# Mutating a nanobody against a diphthamide synthase domain-containing protein

The target is a diphthamide synthase domain-containing protein from Bacillaceae, possibly a single domain of it: MNKRYALSWSGGKDCTMVLHLLKAQGVDVACLVTTVPIETGRTFGHDEKMDLIDAQSKSLGIPVHFIQCRYDHYTEDFIHDLKKLKDEFALDGIAYGDIYLDGHFEWGERTAEAAGIEAVFPLKGKQAESAAMLDRFIETGYKALIIRVRRDKMDPKFLGRKLDESFAEDAAKTDCCPMGENGEFHTFVYDGPLFSEPINIEPGEVIESEASFRLDISLSIPAR

The starting binder is a 120-residue nanobody: DVQLVESGGGLVQPGGSLRLSCAASGDTFHIYLMGWYRQAPGKQRELVATINIDGETYYADSVKGRFTISRDNAKNTVYLQMNSLRPEDTAVYYCNAGDGSGGRLVLQYWGQGTLVTVSS

The two are predicted to dock like this:
Amino acid sequence: MNKRYALSWSGGKDCTMVLHLLKAQGVDVACLVTTVPIETGRTFGHDEKMDLIDAQSKSLGIPVHFIQCRYDHYTEDFIHDLKKLKDEFALDGIAYGDIYLDGHFEWGERTAEAAGIEAVFPLKGKQAESAAMLDRFIETGYKALIIRVRRDKMDPKFLGRKLDESFAEDAAKTDCCPMGENGEFHTFVYDGPLFSEPINIEPGEVIESEASFRLDISLSIPAR
Amino acid sequence: DVQLVESGGGLVQPGGSLRLSCAASGDTFHIYLMGWYRQAPGKQRELVATINIDGETYYADSVKGRFTISRDNAKNTVYLQMNSLRPEDTAVYYCNAGDGSGGRLVLQYWGQGTLVTVSS
Repeated sequence: MNKRYALSWSGGKDCTMVLHLLKAQGVDVACLVTTVPIETGRTFGHDEKMDLIDAQSKSLGIPVHFIQCRYDHYTEDFIHDLKKLKDEFALDGIAYGDIYLDGHFEWGERTAEAAGIEAVFPLKGKQAESAAMLDRFIETGYKALIIRVRRDKMDPKFLGRKLDESFAEDAAKTDCCPMGENGEFHTFVYDGPLFSEPINIEPGEVIESEASFRLDISLSIPAR
Repeated sequence: DVQLVESGGGLVQPGGSLRLSCAASGDTFHIYLMGWYRQAPGKQRELVATINIDGETYYADSVKGRFTISRDNAKNTVYLQMNSLRPEDTAVYYCNAGDGSGGRLVLQYWGQGTLVTVSS
């Protein structure tokens, strides 16, 4: 009997690596789950537009469910929708891309338990293993762009770079987690082995705040 | 770990003004969203205002045009300027901070609260 999983989907490298691993294990990833606060209409932490996530969903051939969530009832709204998805897709579990932050595991386990399904963390490991995890991701052949960096952790010159061996070498010279697990950087994946076609993105303005730099990316219409 | 310390609460007459402050300390680079919630006696806690790291703000309808949220990034401090105060604004005001890593709002932090009383 094949296990059927939802996958928490940020659009970045961590959730893409989870998808890659689950597919290799014969797990049926029935849907992607992305939270969008009612207040902003953009993804948490990554600040991605919904049409970018929808484009990933279409290219991967896996439906995405956007959880419209309230800031003050975020976990409750997540559990509510996860219960509906459990029934709709006959889910056995949900997968998360968290690597070593205990509070993230605890939250993921709590939400899955409340919905009556299991939680899995395919990337779970030690912080010291993060460089090897980045190398493994790069070797898979997925193409990702650096779209956000924390000002106190990474130079804004990293924005717009491809997540490749050159990035890994330069990131190793910083005090950042190579996988950005503490929010040091965020990525957007636009191509790779599981994508039926690349997602055409156009870099826009760099948006500066006291805490971070973000590259405002948008979906472009490719020539057919 | 993040600690939040509120200040600025007190007694004020209707139509008056107060400014609340919330200083964040600790490992604050995870914080994506900060805001203010309030809880009147016998009522559920409700959202008042939020500000994200890009400076985007959101207000409950009941406070729009009267309250302004702002951030001093150099001090890791968020402010709530409350003007034209009404008796129905009486509540304990709580500062909130949320971690947006991993594409989810995880590890919400709360302050102890500061009391605002609006009465003549």

The site on the target includes the aromatic residues F44, Y71, Y74, H104 and W107, the acidic E39, D47, D72 and D98, the basic R148, and the stretch from S209 to S212. Target residues are marked as such, and numbering runs sequentially along each chain rather than by an antibody scheme. All structures and effects on binding are computed from predicted interfaces, and none is measured.

## Trial 1: Y58→V and G100→V

Y58 in CDR2 rests against target E39, and G100 in CDR3 grazes target F44 and G45. With valine at both positions, the design ranks better than the start, and both mutations are kept.

V58 retains the contact with target E39, V100 settles against target F44, and neighboring S101 gains hydrogen bonds to target D98 and H104. D54 also bonds to the backbone of target S212. Covering an aromatic ring with a nonpolar side chain plausibly helps, though neither mutation is tested alone.

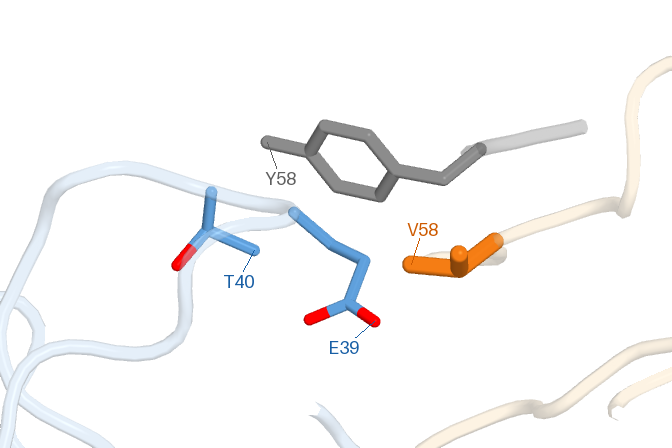
Y58→V beside target E39 and T40, with the old side chain gray, the new one orange and target residues blue. Only one of the repeated predictions is pictured each time, with dashes for its possible hydrogen bonds; only those that persist from model to model count as bonds in the text.

## Trial 2: R104→P and V106→F

In CDR3, R104 forms a salt bridge with target D98, hydrogen-bonds to target S8 and lies against target F78, Y96 and W107. V106 touches target H104 and W107. The variant ranks far worse and is dropped.

Its placement is too uncertain to read contacts from. Proline may distort the loop while removing arginine's interactions, or phenylalanine may be too bulky.

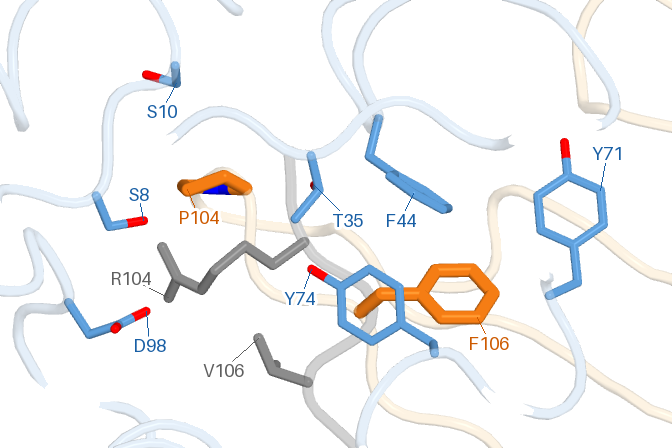
R104→P and V106→F with target S8, S10, T35, F44, Y71, Y74 and D98.

## Trial 3: G102→Y

G102 in CDR3 only brushes target S8 and S10. Tyrosine leaves the ranking essentially unchanged, so glycine stays.

The new ring meets target D98, H104 and E181 and hydrogen-bonds to the last, while R104 loses target F78. Added contacts alone evidently need not improve predicted binding.

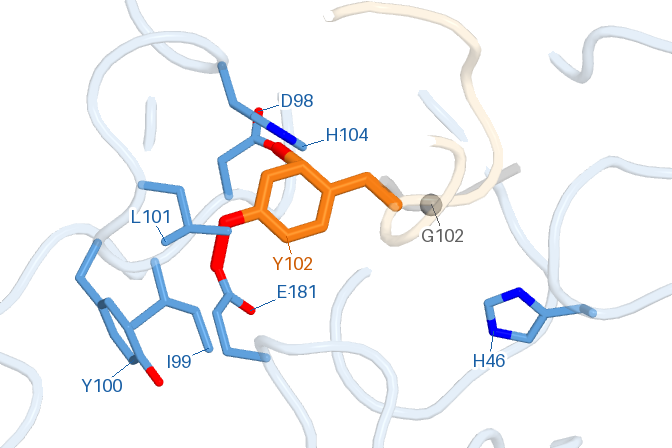
G102→Y among target residues including D98, H104 and E181.

## Trial 4: V106→L and L107→H

In CDR3, V106 sits against target H104 and W107, and L107 against target G103. This pair ranks better and becomes part of the best design so far.

L106 keeps valine's partners, whereas H107 makes no consistent contact. Elsewhere, framework N73 gains a hydrogen bond to target E210, and F29 and H30 lose some packing. The longer leucine may fit the target's rings better, but its share of the gain is unresolved.

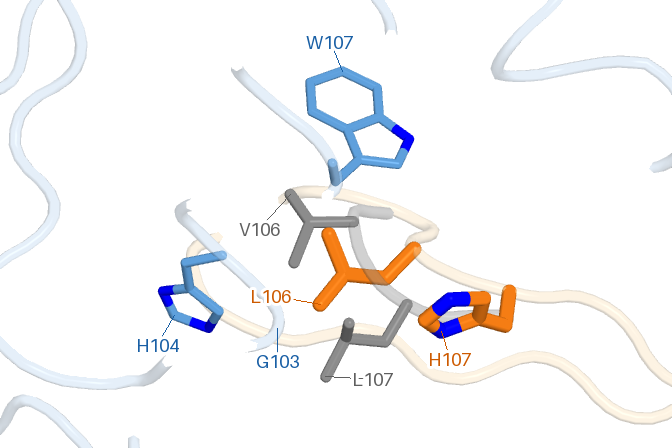
V106→L and L107→H beside target G103, H104 and W107.

## Trial 5: D54→E and V100→S

D54 in CDR2 makes a salt bridge with target R148 and hydrogen bonds with target S209 and S212. V100 leans on target F44. The result ranks far worse, and neither mutation is retained.

E54 loses those polar interactions and lies near the like charge of target D47, suggesting that aspartate's shorter reach matters. S100 still touches target F44, but its smaller, polar side chain may also contribute to the decline.

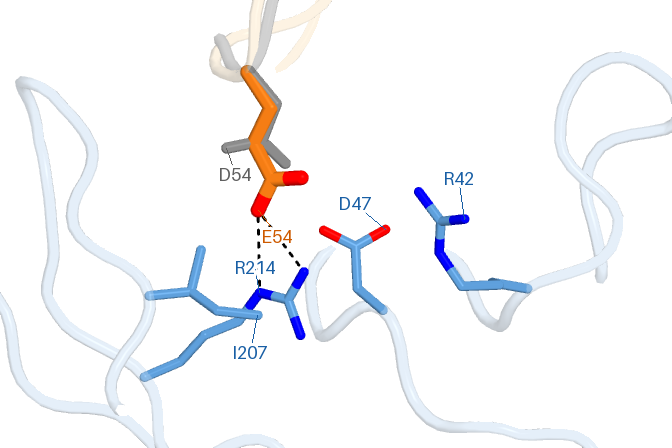
D54→E with target R42, D47, I207 and R214, the old binder overlaid on the new pose.

## Trial 6: L33→W and L106→H

L33 in CDR1 contacts target Y71, while L106 contacts target H104 and W107. Against the best design so far, the variant ranks worse and is set aside.

W33 reaches both target F44 and Y71, but H106 loses target W107, and D54 loses its hydrogen bond to target S212. Poorer nonpolar packing at 106 or displacement by the large tryptophan could be responsible.

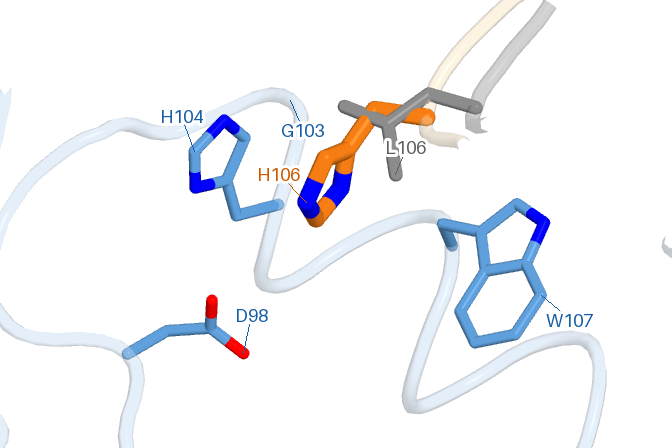
L106→H with target D98, G103, H104 and W107.

## Trial 7: G103→T and R104→E

Binder G103 in CDR3 lightly touches target T35, F44 and Y74. R104 lies against target Y74 and W107 and pairs with target D98. Together the mutations rank far worse and are discarded.

The binder shifts, both new residues make only glancing contacts, and V100 and L105 lose target F44. An acid replacing the partner of target D98 is probably unfavorable, and threonine may restrict a backbone shape that glycine allows.

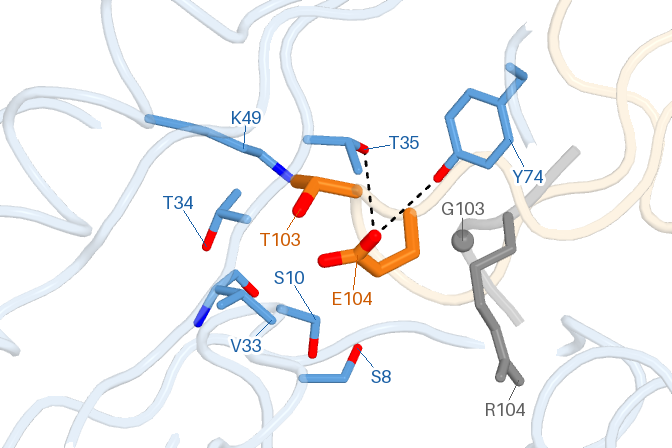
G103→T and R104→E among target residues including S8, S10, T35 and Y74.

## Trial 8: Y32→T and L105→E

Y32 in CDR1 touches target F44, and L105 in CDR3 nestles among target F44, Y71 and Y74. The design ranks far worse, so both original residues remain.

No reliable binding arrangement emerges. Burying a carboxylate among aromatic rings is likely costly, although losing the tyrosine may matter too.

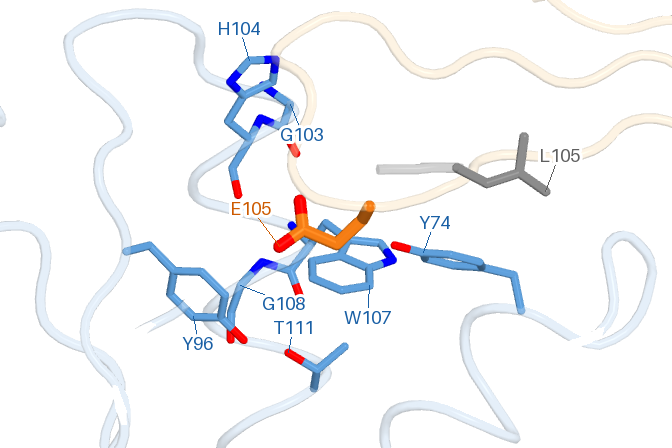
L105→E overlaid on the earlier design's pose, with target residues including Y74, Y96, H104 and W107.

## Trial 9: Y32→E and R104→I

Y32 rests on target F44, while R104 engages target Y74, W107 and D98. This combination ranks far worse and is not carried forward.

E32 trades its aromatic contact for a salt bridge with target R148. I104 fits against target Y74, F78 and W107 but offers no polar group. The cost may come from lost packing at 32, lost polar bonding at 104, or both.

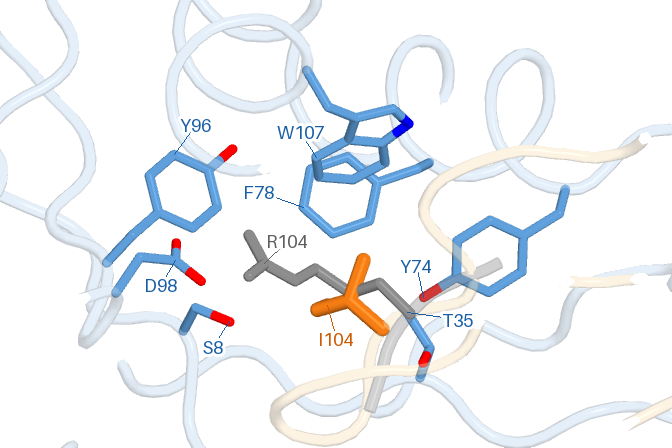
R104→I with target residues including Y74, F78, D98 and W107.

## Trial 10: R104→H and L105→F

R104 pairs with target D98 and touches target Y74 and W107, and L105 meets target F44, Y71 and Y74. The variant ranks about level with the best design so far, which stands.

Binder H104 hydrogen-bonds to target S8 and Y74 and contacts target Y74, F78 and W107. F105 keeps leucine's partners and adds a backbone hydrogen bond to target W107. The salt bridge thus seems replaceable, at least alongside F105, perhaps because histidine both packs and hydrogen-bonds.

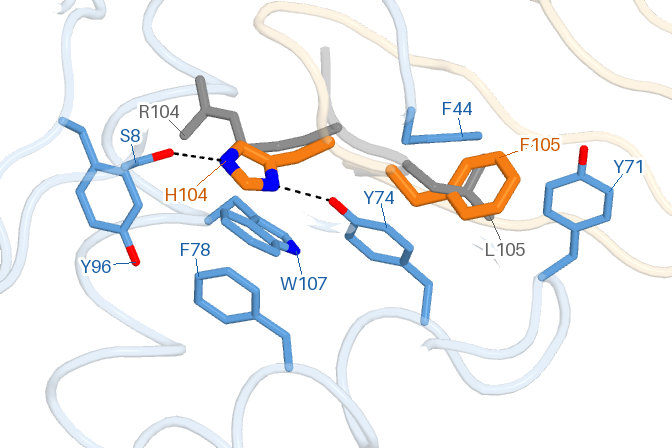
R104→H and L105→F with target S8, F44, Y71, Y74, F78, Y96 and W107.

## Trial 11: L33→M and I53→P

L33 lies against target Y71, and I53 in CDR2 against target A211. The pair ranks worse and is left behind.

M33 preserves its contact, but P53 only skims target R148 and A211. Despite some new contacts elsewhere, V100 loses target F44 and Q108 loses its bond to the backbone of target Y71. Proline may reshape CDR2, though methionine could also alter the fit.

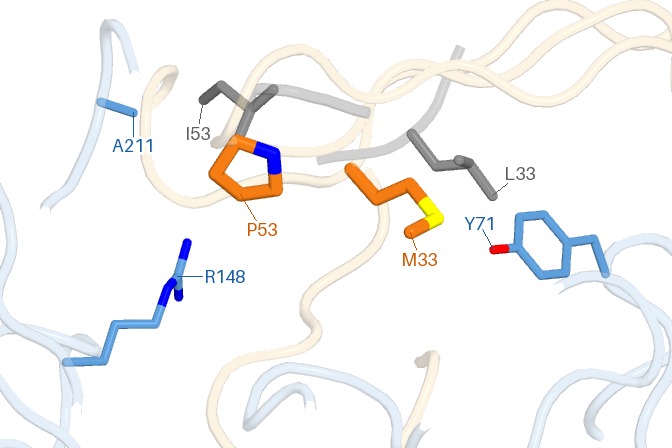
L33→M and I53→P with target Y71, R148 and A211.

## Trial 12: I31→K

I31 in CDR1 has no persistent contact with the target. With lysine here the design ranks better, and the mutation is adopted.

K31 also lacks a stable partner, so direct contacts do not explain the gain. D54 acquires hydrogen bonds to the backbone of target A211 and S212, which may reflect an indirect effect.

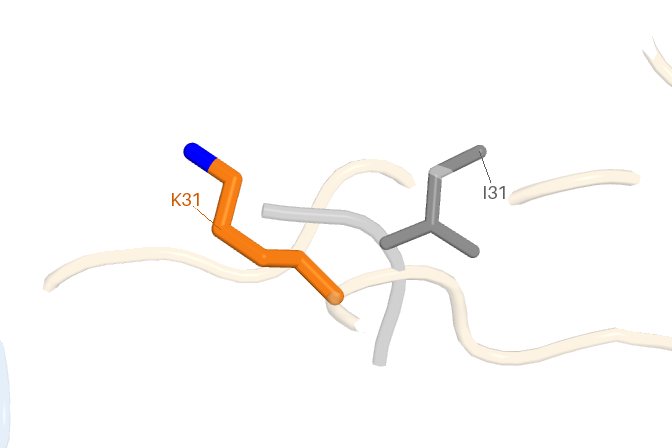
I31→K, with no target residue near enough to be drawn.

## Trial 13: I53→M and S101→G

I53 contacts target A211, and S101 in CDR3 hydrogen-bonds to target H104. The ranking hardly moves, and the best design so far is unchanged.

M53 merely grazes target E210 and A211, and G101 gives up the hydrogen bond. Neither original contact appears essential, unless the two mutations offset each other.

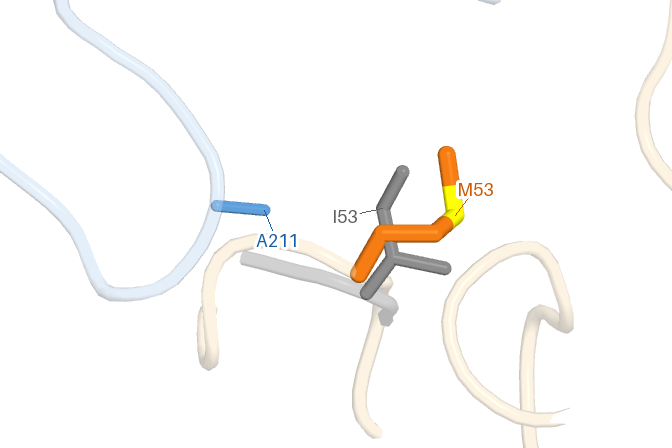
I53→M beside target A211.

## Trial 14: T50→Y and G102→D

T50 in CDR2 sits against target Y71, and G102 makes marginal contact with target H104. The variant ranks far worse and is rejected.

The binder moves, with Y50 meeting target E39 and D102 hydrogen-bonding to target S10. D54 gains a salt bridge with target R214 but loses contacts with target S209 and A211, and I53 leaves target A211. Tyrosine's bulk may force the shift, or aspartate may be repelled by acids such as target D98.

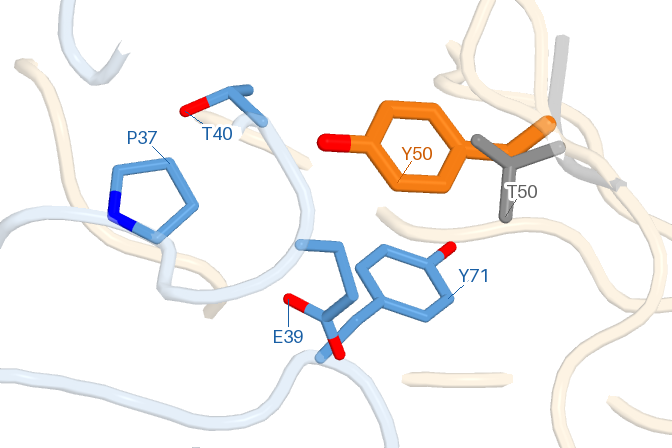
T50→Y with target P37, E39, T40 and Y71.

## Final design

The best design overall comes from trial 12 and ranks far better than the start, with a confidently predicted interface. It carries I31→K, Y58→V, G100→V, V106→L and L107→H: DVQLVESGGGLVQPGGSLRLSCAASGDTFHKYLMGWYRQAPGKQRELVATINIDGETVYADSVKGRFTISRDNAKNTVYLQMNSLRPEDTAVYYCNAGDVSGGRLLHQYWGQGTLVTVSS

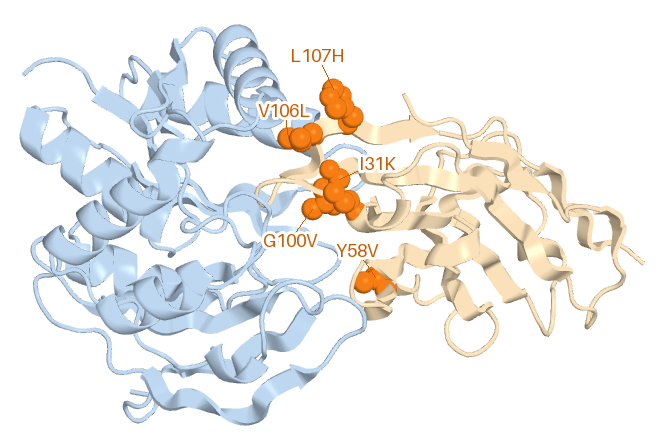
The final complex, with the target pale blue, the binder pale orange and side chains that differ from the start as orange spheres.

## What the target wants from a binder

The predictions favor a CDR3 that covers the target's aromatic residues with nonpolar side chains: V100 on target F44, L105 among target F44, Y71 and Y74, and L106 on target W107. Binder position 104 appears to need both packing and polar bonding, supplied by arginine or, alongside F105, histidine.

In CDR2, they favor the short acid D54, which engages target R148 and S209 through S212. The modest side chains of L33 and T50 suit target Y71, and lysine is preferred to isoleucine at 31 despite making no steady contact.

The predictions disfavor designs with acids at binder positions 32, 102, 104 or 105, proline at 53 or 104, glutamate at 54, or large aromatics at 33 or 50. Each of these cautions rests on paired mutations, so individual blame remains uncertain.